A surface built from helices and the strands beside them presents a mixture of hydrocarbon, hydroxyl groups, charges and exposed backbone. A binder has to match that shape while compensating any polar group it takes out of water. Here the surface belongs to a stress-response A/B barrel domain-containing protein from rosids, and the binder is a nanobody.

Target sequence: MGEFKHLVIVKFKEDVVVEDILKDLEKMVAEIDSVKSFEWGQDLESPEMLRQGFTHAFLTTFDKKEDYTVFVGHPKHQEFSATFSTVLEKIVLLDFPATLVKPPPKAPAEEPPATLNDQK

Starting nanobody sequence: QLQLVESGGGLVQAGGSLRLSCTASGSTVIMGWFRQGPGKEREFVAYIFLNIDDTYYADSVKGRFTISRDNAKNTLYLQMNSLKSEDTAVYYCAASKSFSLYGATVWGKGTRVTVSS

All structures and outcomes below are computed rather than measured, so real binding may differ. Numbering is sequential along each chain and follows no antibody scheme. Each mutant is made from, and compared with, the best design so far, called the incumbent. The starting design has no reliably predicted position on the target.

Problem. G103V adds a side chain in CDR3, the nanobody's third binding loop. How does the mutant fare?

Solution. It is a better predicted binder and becomes the incumbent. The nanobody now takes up a defined position, with its Val103 against Thr69 and Val72 on a target helix. Valine probably supplies nonpolar surface that glycine lacks, and it may also stiffen the loop.

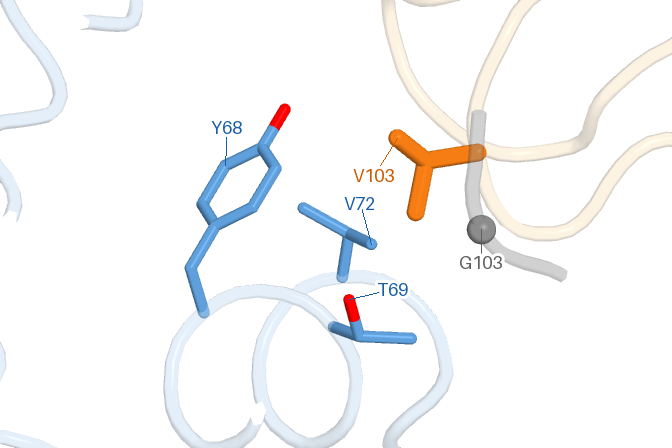
G103V is shown beside target Tyr68, Thr69 and Val72, with the old residue in gray, the new side chain in orange and the target's residues in blue. These views use one predicted model apiece and draw its polar contacts as dashes; the text goes by what most predictions agree on, which may be fewer bonds.

Problem. What happens when V29H in CDR1 is combined with N51L in CDR2?

Solution. Computed binding goes down sharply. In the incumbent, binder Val29 rests on target Ser81 and Ser85. Binder Asn51 makes a backbone hydrogen bond to target Lys13, hydrogen bonds to Ser85, and lies against Ser85 and Thr86. The mutant cannot be placed reliably, and this pair alone does not reveal which replacement is responsible.

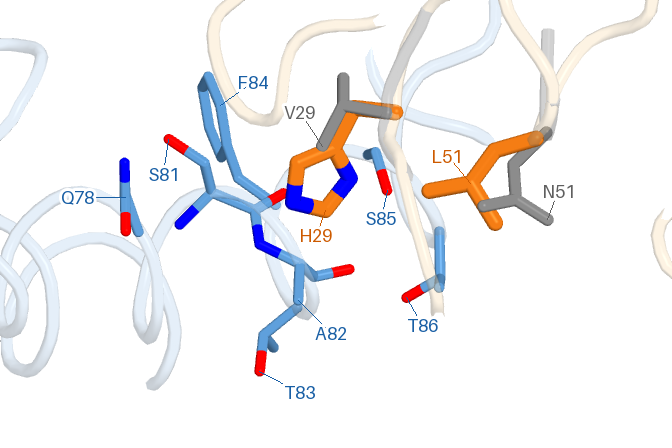
V29H and N51L are laid onto the earlier design's pose, near target Ser81, Ser85 and Thr86.

Problem. V103I lengthens the CDR3 valine by one carbon. Does it matter?

Solution. The replacement is predicted to be neutral, and valine stays. Ile103 keeps the contacts with target Thr69 and Val72 and also reaches Tyr68. Valine apparently provides most of what a nonpolar group can offer here.

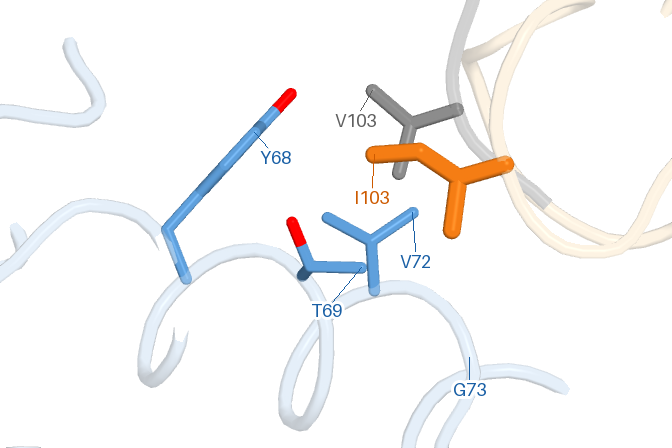
V103I appears with target Tyr68, Thr69, Val72 and Gly73.

Problem. Within CDR3, S98G removes a side chain and Y102E trades a ring for an acid. What is their joint effect?

Solution. The modelled interaction gets weaker, and neither is kept. Binder Ser98 grazes target Val72, His77 and Ser81, whereas glycine only brushes Ser81. Position 102 has no consistent target contact as either residue. A looser loop or the new charge could be at fault, but the two cannot be separated.

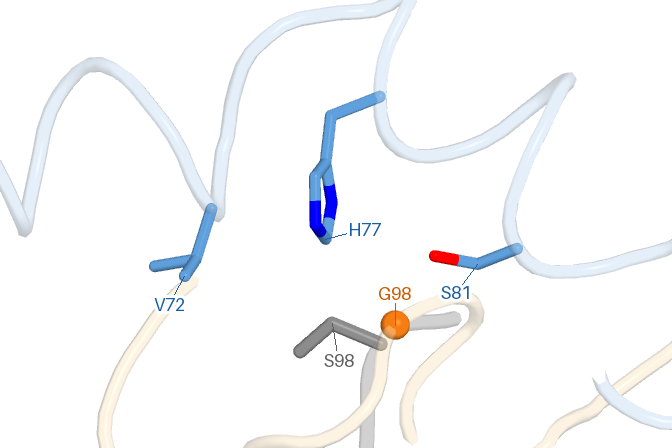
S98G is drawn with target Val72, His77 and Ser81.

Problem. How does the design respond to F99N, which exchanges a CDR3 aromatic ring for a small amide?

Solution. The modelled interface deteriorates greatly, so Phe99 stays. Its ring lies across target Ser81, Phe84, Ser85, Leu88 and Ile91, bridging helix, loop and strand. With asparagine, no dependable arrangement emerges. A short polar group probably cannot cover this largely hydrophobic patch.

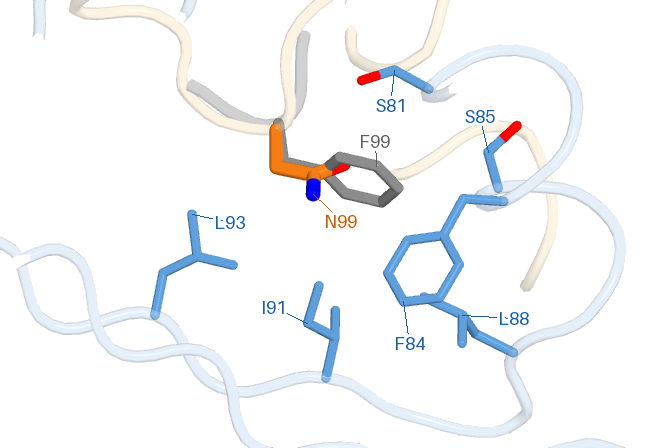
F99N is overlaid on the earlier design's pose, among target Ser81, Phe84, Ser85, Leu88 and Ile91.

Problem. Next door, S100I introduces a branched hydrocarbon. What follows?

Solution. This mutant is a poorer predicted binder and is set aside. Binder Ser100 only skims target Tyr68, yet with isoleucine the nanobody's placement becomes uncertain. The added bulk or the missing hydroxyl may disturb the loop.

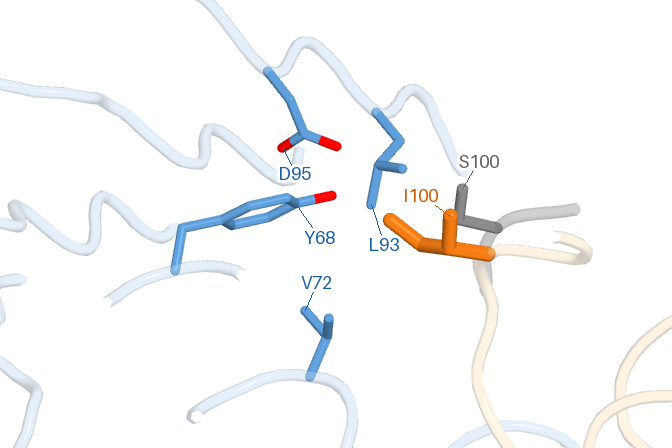
S100I is shown near target Tyr68, Val72, Leu93 and Asp95.

Problem. F99M puts a flexible nonpolar chain where the CDR3 ring is. How does it compare?

Solution. The replacement is predicted to be strongly deleterious, leaving the incumbent unchanged. The fit of Phe99 against target Phe84, Leu88 and Ile91 gives way to an ill-defined complex. Hydrophobicity alone seems insufficient, which suggests that the ring's size and flat shape matter.

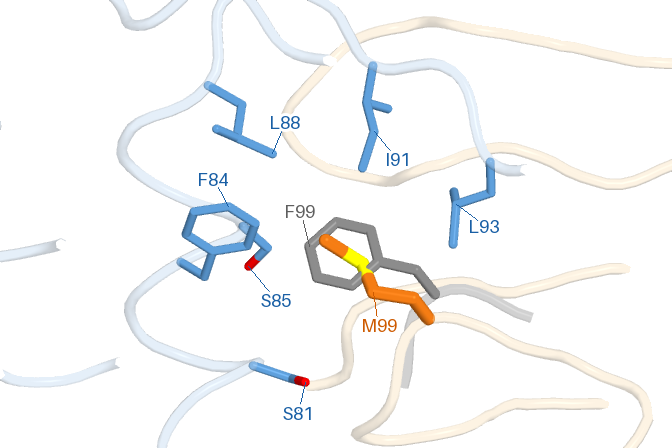
F99M appears with target residues including Phe84, Leu88 and Ile91.

Problem. T55S removes a methyl group at the end of CDR2, while S100T adds one in CDR3. What is the net result?

Solution. Computed binding goes up, and both replacements join G103V in the incumbent. Binder Thr100 lightly touches target Val72 as well as Tyr68, while position 55 makes no lasting contact before or after. Elsewhere, binder Asn51 loses its packing against target Ser85. Threonine may help settle the loop while retaining a hydroxyl, but neither replacement can be credited alone.

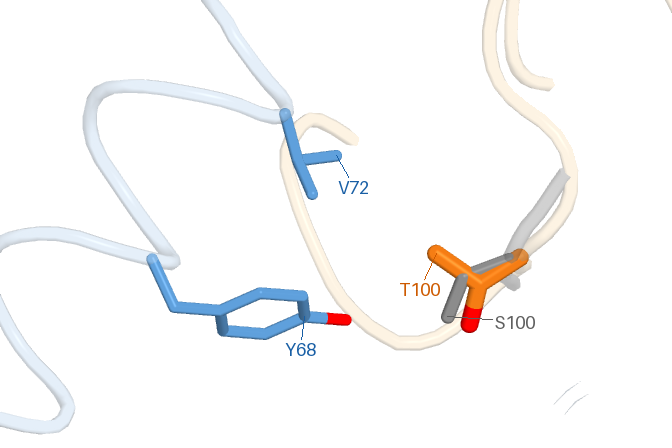
S100T is drawn beside target Tyr68 and Val72.

Problem. What does the same serine-to-threonine exchange do nearby in CDR3, as S98T?

Solution. Computed binding is essentially unchanged, and serine remains. In the current incumbent, Ser98 hydrogen bonds to target His77 and to the backbone of Val72. Threonine keeps the His77 bond but meets Val72 through packing instead, plausibly an even trade.

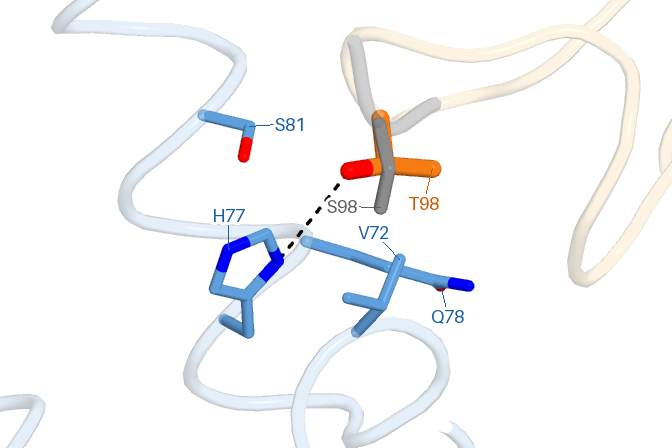
S98T is shown with target Val72, His77, Gln78 and Ser81.

Problem. F99V places a compact, branched side chain in CDR3. How does it perform?

Solution. The mutant is a far poorer predicted binder and is discarded. The nanobody no longer has a convincing position on the target. Valine is probably too short to span from target Ser81 to Ile91 as phenylalanine does.

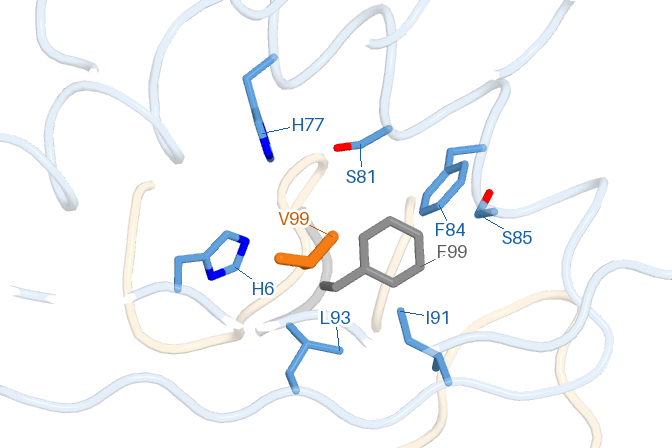
F99V appears amid target Ser81, Phe84, Ser85, Ile91 and Leu93.

Problem. I52R brings a long, positively charged side chain into CDR2. What is the consequence?

Solution. The modelled interaction gets much weaker, so isoleucine is retained. Binder Ile52 sits against target Leu88, whereas arginine lies along Lys90 and hydrogen bonds to the backbone of Glu89. Meanwhile, binder Phe49 loses its contact with target Ile91, and binder Asn51 loses its backbone bond to Lys13. The new hydrogen bond apparently cannot repay the disruption around it.

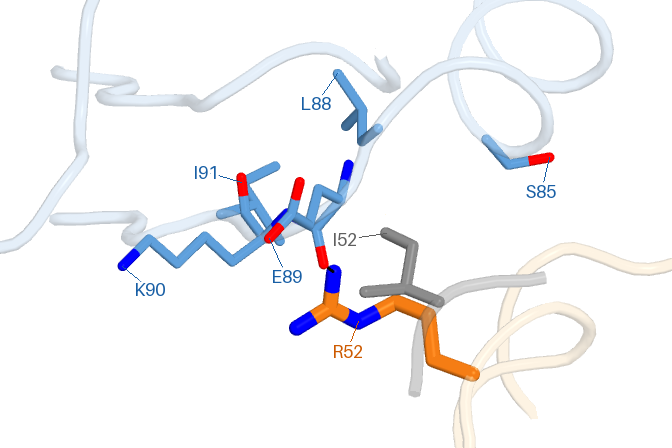
I52R is drawn with target Leu88, Glu89, Lys90 and Ile91.

Problem. S98P constrains the CDR3 backbone with a ring. Which way does the prediction move?

Solution. Computed binding goes down steeply, and proline is rejected. Where Ser98 bonds to target His77 and the Val72 backbone, the mutant yields no trustworthy complex. Proline has neither a hydroxyl nor a backbone NH, and it may also force an unsuitable bend.

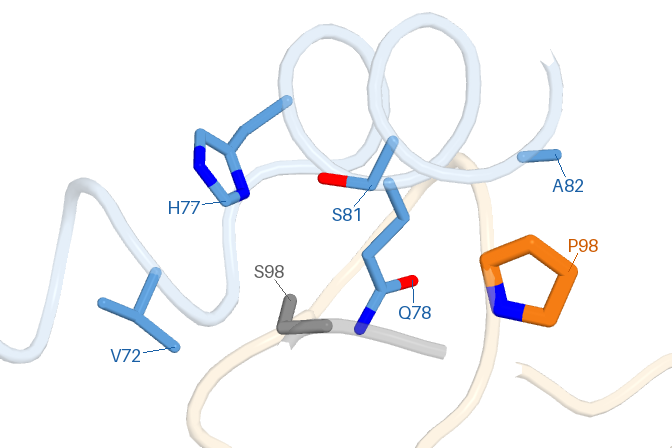
S98P is superimposed on the earlier design's pose, near target Val72, His77 and Ser81.

Problem. What does the CDR2 replacement N51L do by itself?

Solution. The modelled interface holds about level, and Asn51 stays. Leucine preserves the backbone bond to target Lys13 and the contact with Thr86, and adds packing against Ser85. This points to V29H as the likelier cause of the earlier double mutant's decline, although the incumbent has changed since then.

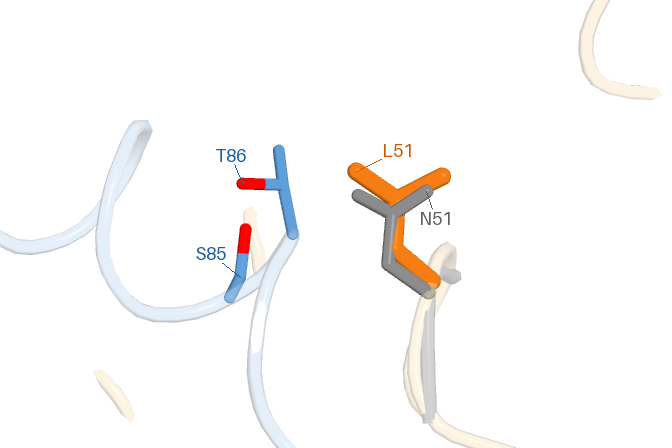
N51L is shown next to target Ser85 and Thr86.

Problem. N51Y and F99Y put tyrosines into CDR2 and CDR3. How does the pair fare?

Solution. Together they are predicted to be highly deleterious, and neither is carried forward. In the incumbent, Asn51 meets target Lys13 and Thr86 while Phe99 covers the patch around Phe84, but the mutant finds no settled position. Burying a hydroxyl at 99 could be costly, as could crowding at 51; the pair leaves the cause open.

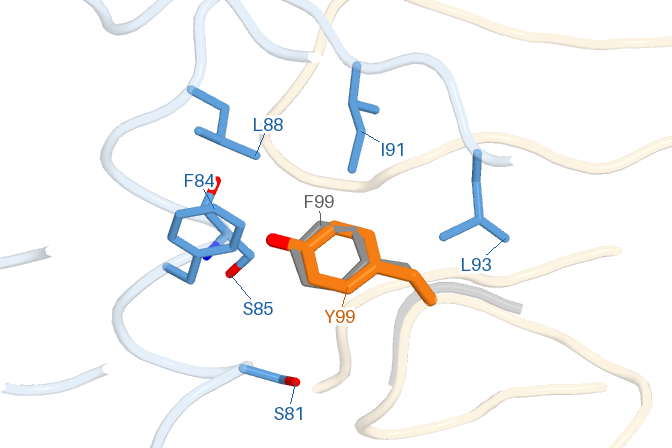
F99Y appears with target Ser81, Phe84, Ser85, Leu88 and Ile91.

Problem. L101F makes a CDR3 leucine aromatic. What changes?

Solution. The modelled interface deteriorates, so leucine stays. Neither side chain consistently touches the target. However, binder Ser98 loses its hydrogen bond to target His77, even as binder Asn51 regains packing on Ser85. The effect may be indirect, passed along through the loop's shape.

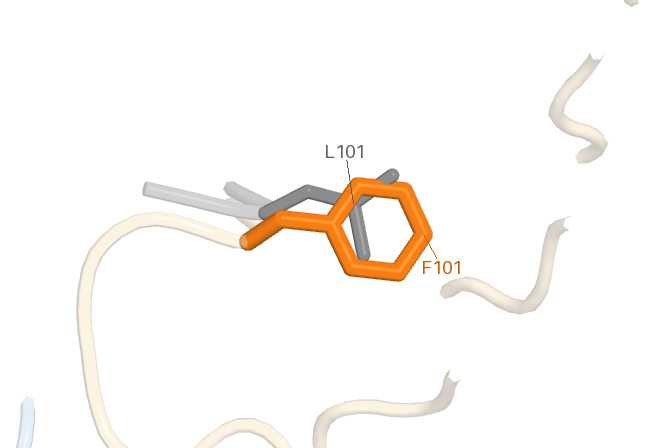
L101F is shown with no target residue close enough to draw.

Problem. What results from V103S, which places a small hydroxyl-bearing side chain in CDR3?

Solution. The mutant is a poorer predicted binder, and the incumbent stands. By now Val103 nestles against target Tyr68, Thr69 and Val72, which serine scarcely reaches. Taken with glycine and isoleucine, this suggests that the position needs nonpolar bulk of at least valine's size.

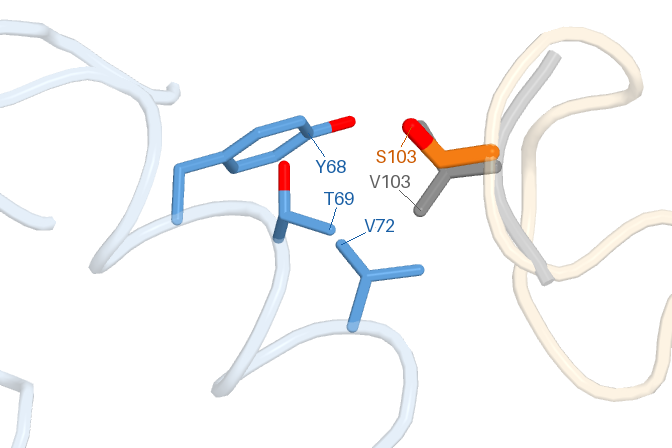
V103S is drawn beside target Tyr68, Thr69 and Val72.

Problem. D54S removes a negative charge from CDR2. What is the effect?

Solution. It is predicted to be neutral and is not adopted. Neither aspartate nor serine has a persistent target contact, which is consistent with the lack of change.

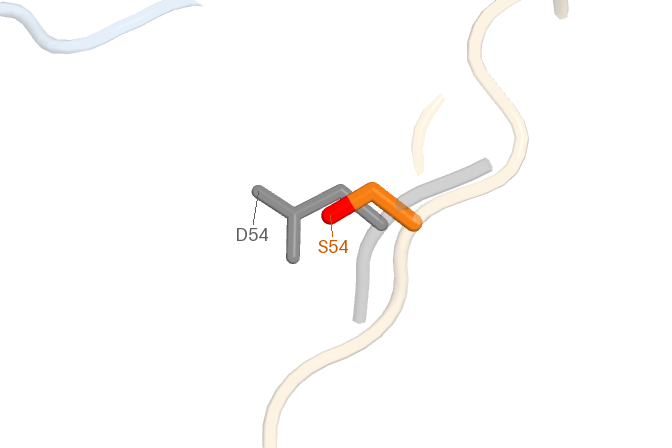
D54S appears alone, with no target residue in drawing range.

Problem. L50R exchanges a CDR2 hydrocarbon for a positive charge. How does this mutant compare?

Solution. The modelled interaction gets stronger, and the mutant becomes the incumbent. Neither Leu50 nor Arg50 engages the target steadily, so the contacts do not explain the gain.

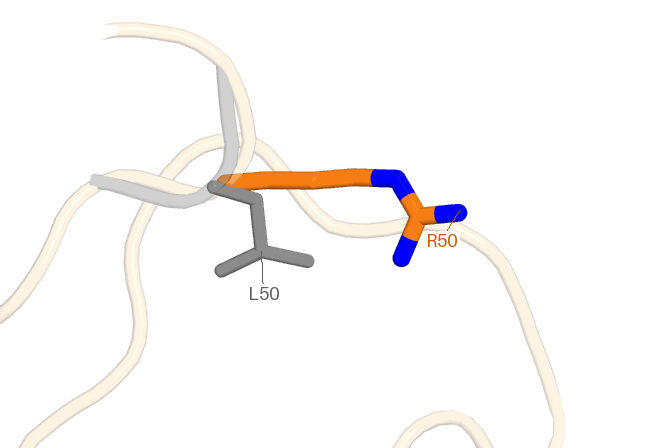
L50R is shown without target residues, none being near enough to draw.

The best design carries L50R, T55S, S100T and G103V. It is a far better predicted binder than the starting nanobody, although confidence in its modelled interface is only moderate.

Final sequence: QLQLVESGGGLVQAGGSLRLSCTASGSTVIMGWFRQGPGKEREFVAYIFRNIDDSYYADSVKGRFTISRDNAKNTLYLQMNSLKSEDTAVYYCAASKSFTLYVATVWGKGTRVTVSS

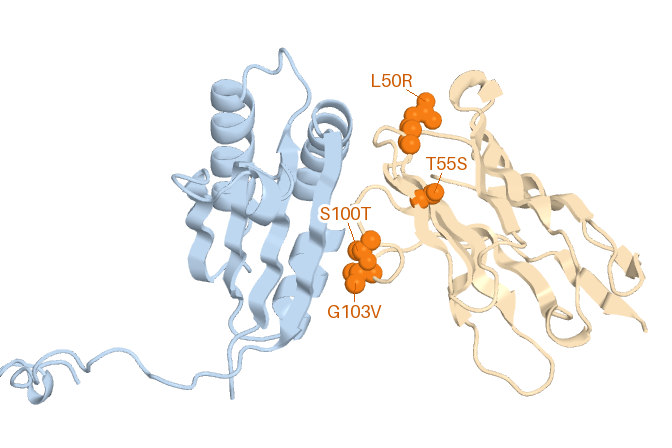
The whole final complex shows the target in pale blue and the binder in pale orange, with side chains that differ from the start as orange spheres.

Against this target, the predictions favor an interface centered on CDR3. Binder position 99 calls for phenylalanine, spread over the patch around target Phe84, Leu88 and Ile91. Position 103 suits valine or isoleucine against target Tyr68, Thr69 and Val72. Position 98 suits serine or threonine, hydrogen bonded to target His77, while neighboring binder Lys97 rests on target Gln78.

The other loops add support. Binder Val29 lies on target Ser81 and Ser85, binder Phe49 on Ile91, and binder Ile52 on Leu88 and Ile91. Position 51 accepts asparagine or leucine, both of which keep the backbone bond to target Lys13. The predictions also favor Arg50 and the combination of Ser55 with Thr100, for less evident reasons.

They disfavor asparagine, methionine or valine at 99, glycine or serine at 103, proline at 98, arginine at 52, isoleucine at 100 and phenylalanine at 101. Histidine at 29 and tyrosine at 99 are suspect, though seen only in double mutants. Overall, the predictions favor closely fitted nonpolar side chains over the target's hydrophobic patches, with a small hydrogen-bonding residue beside its His77.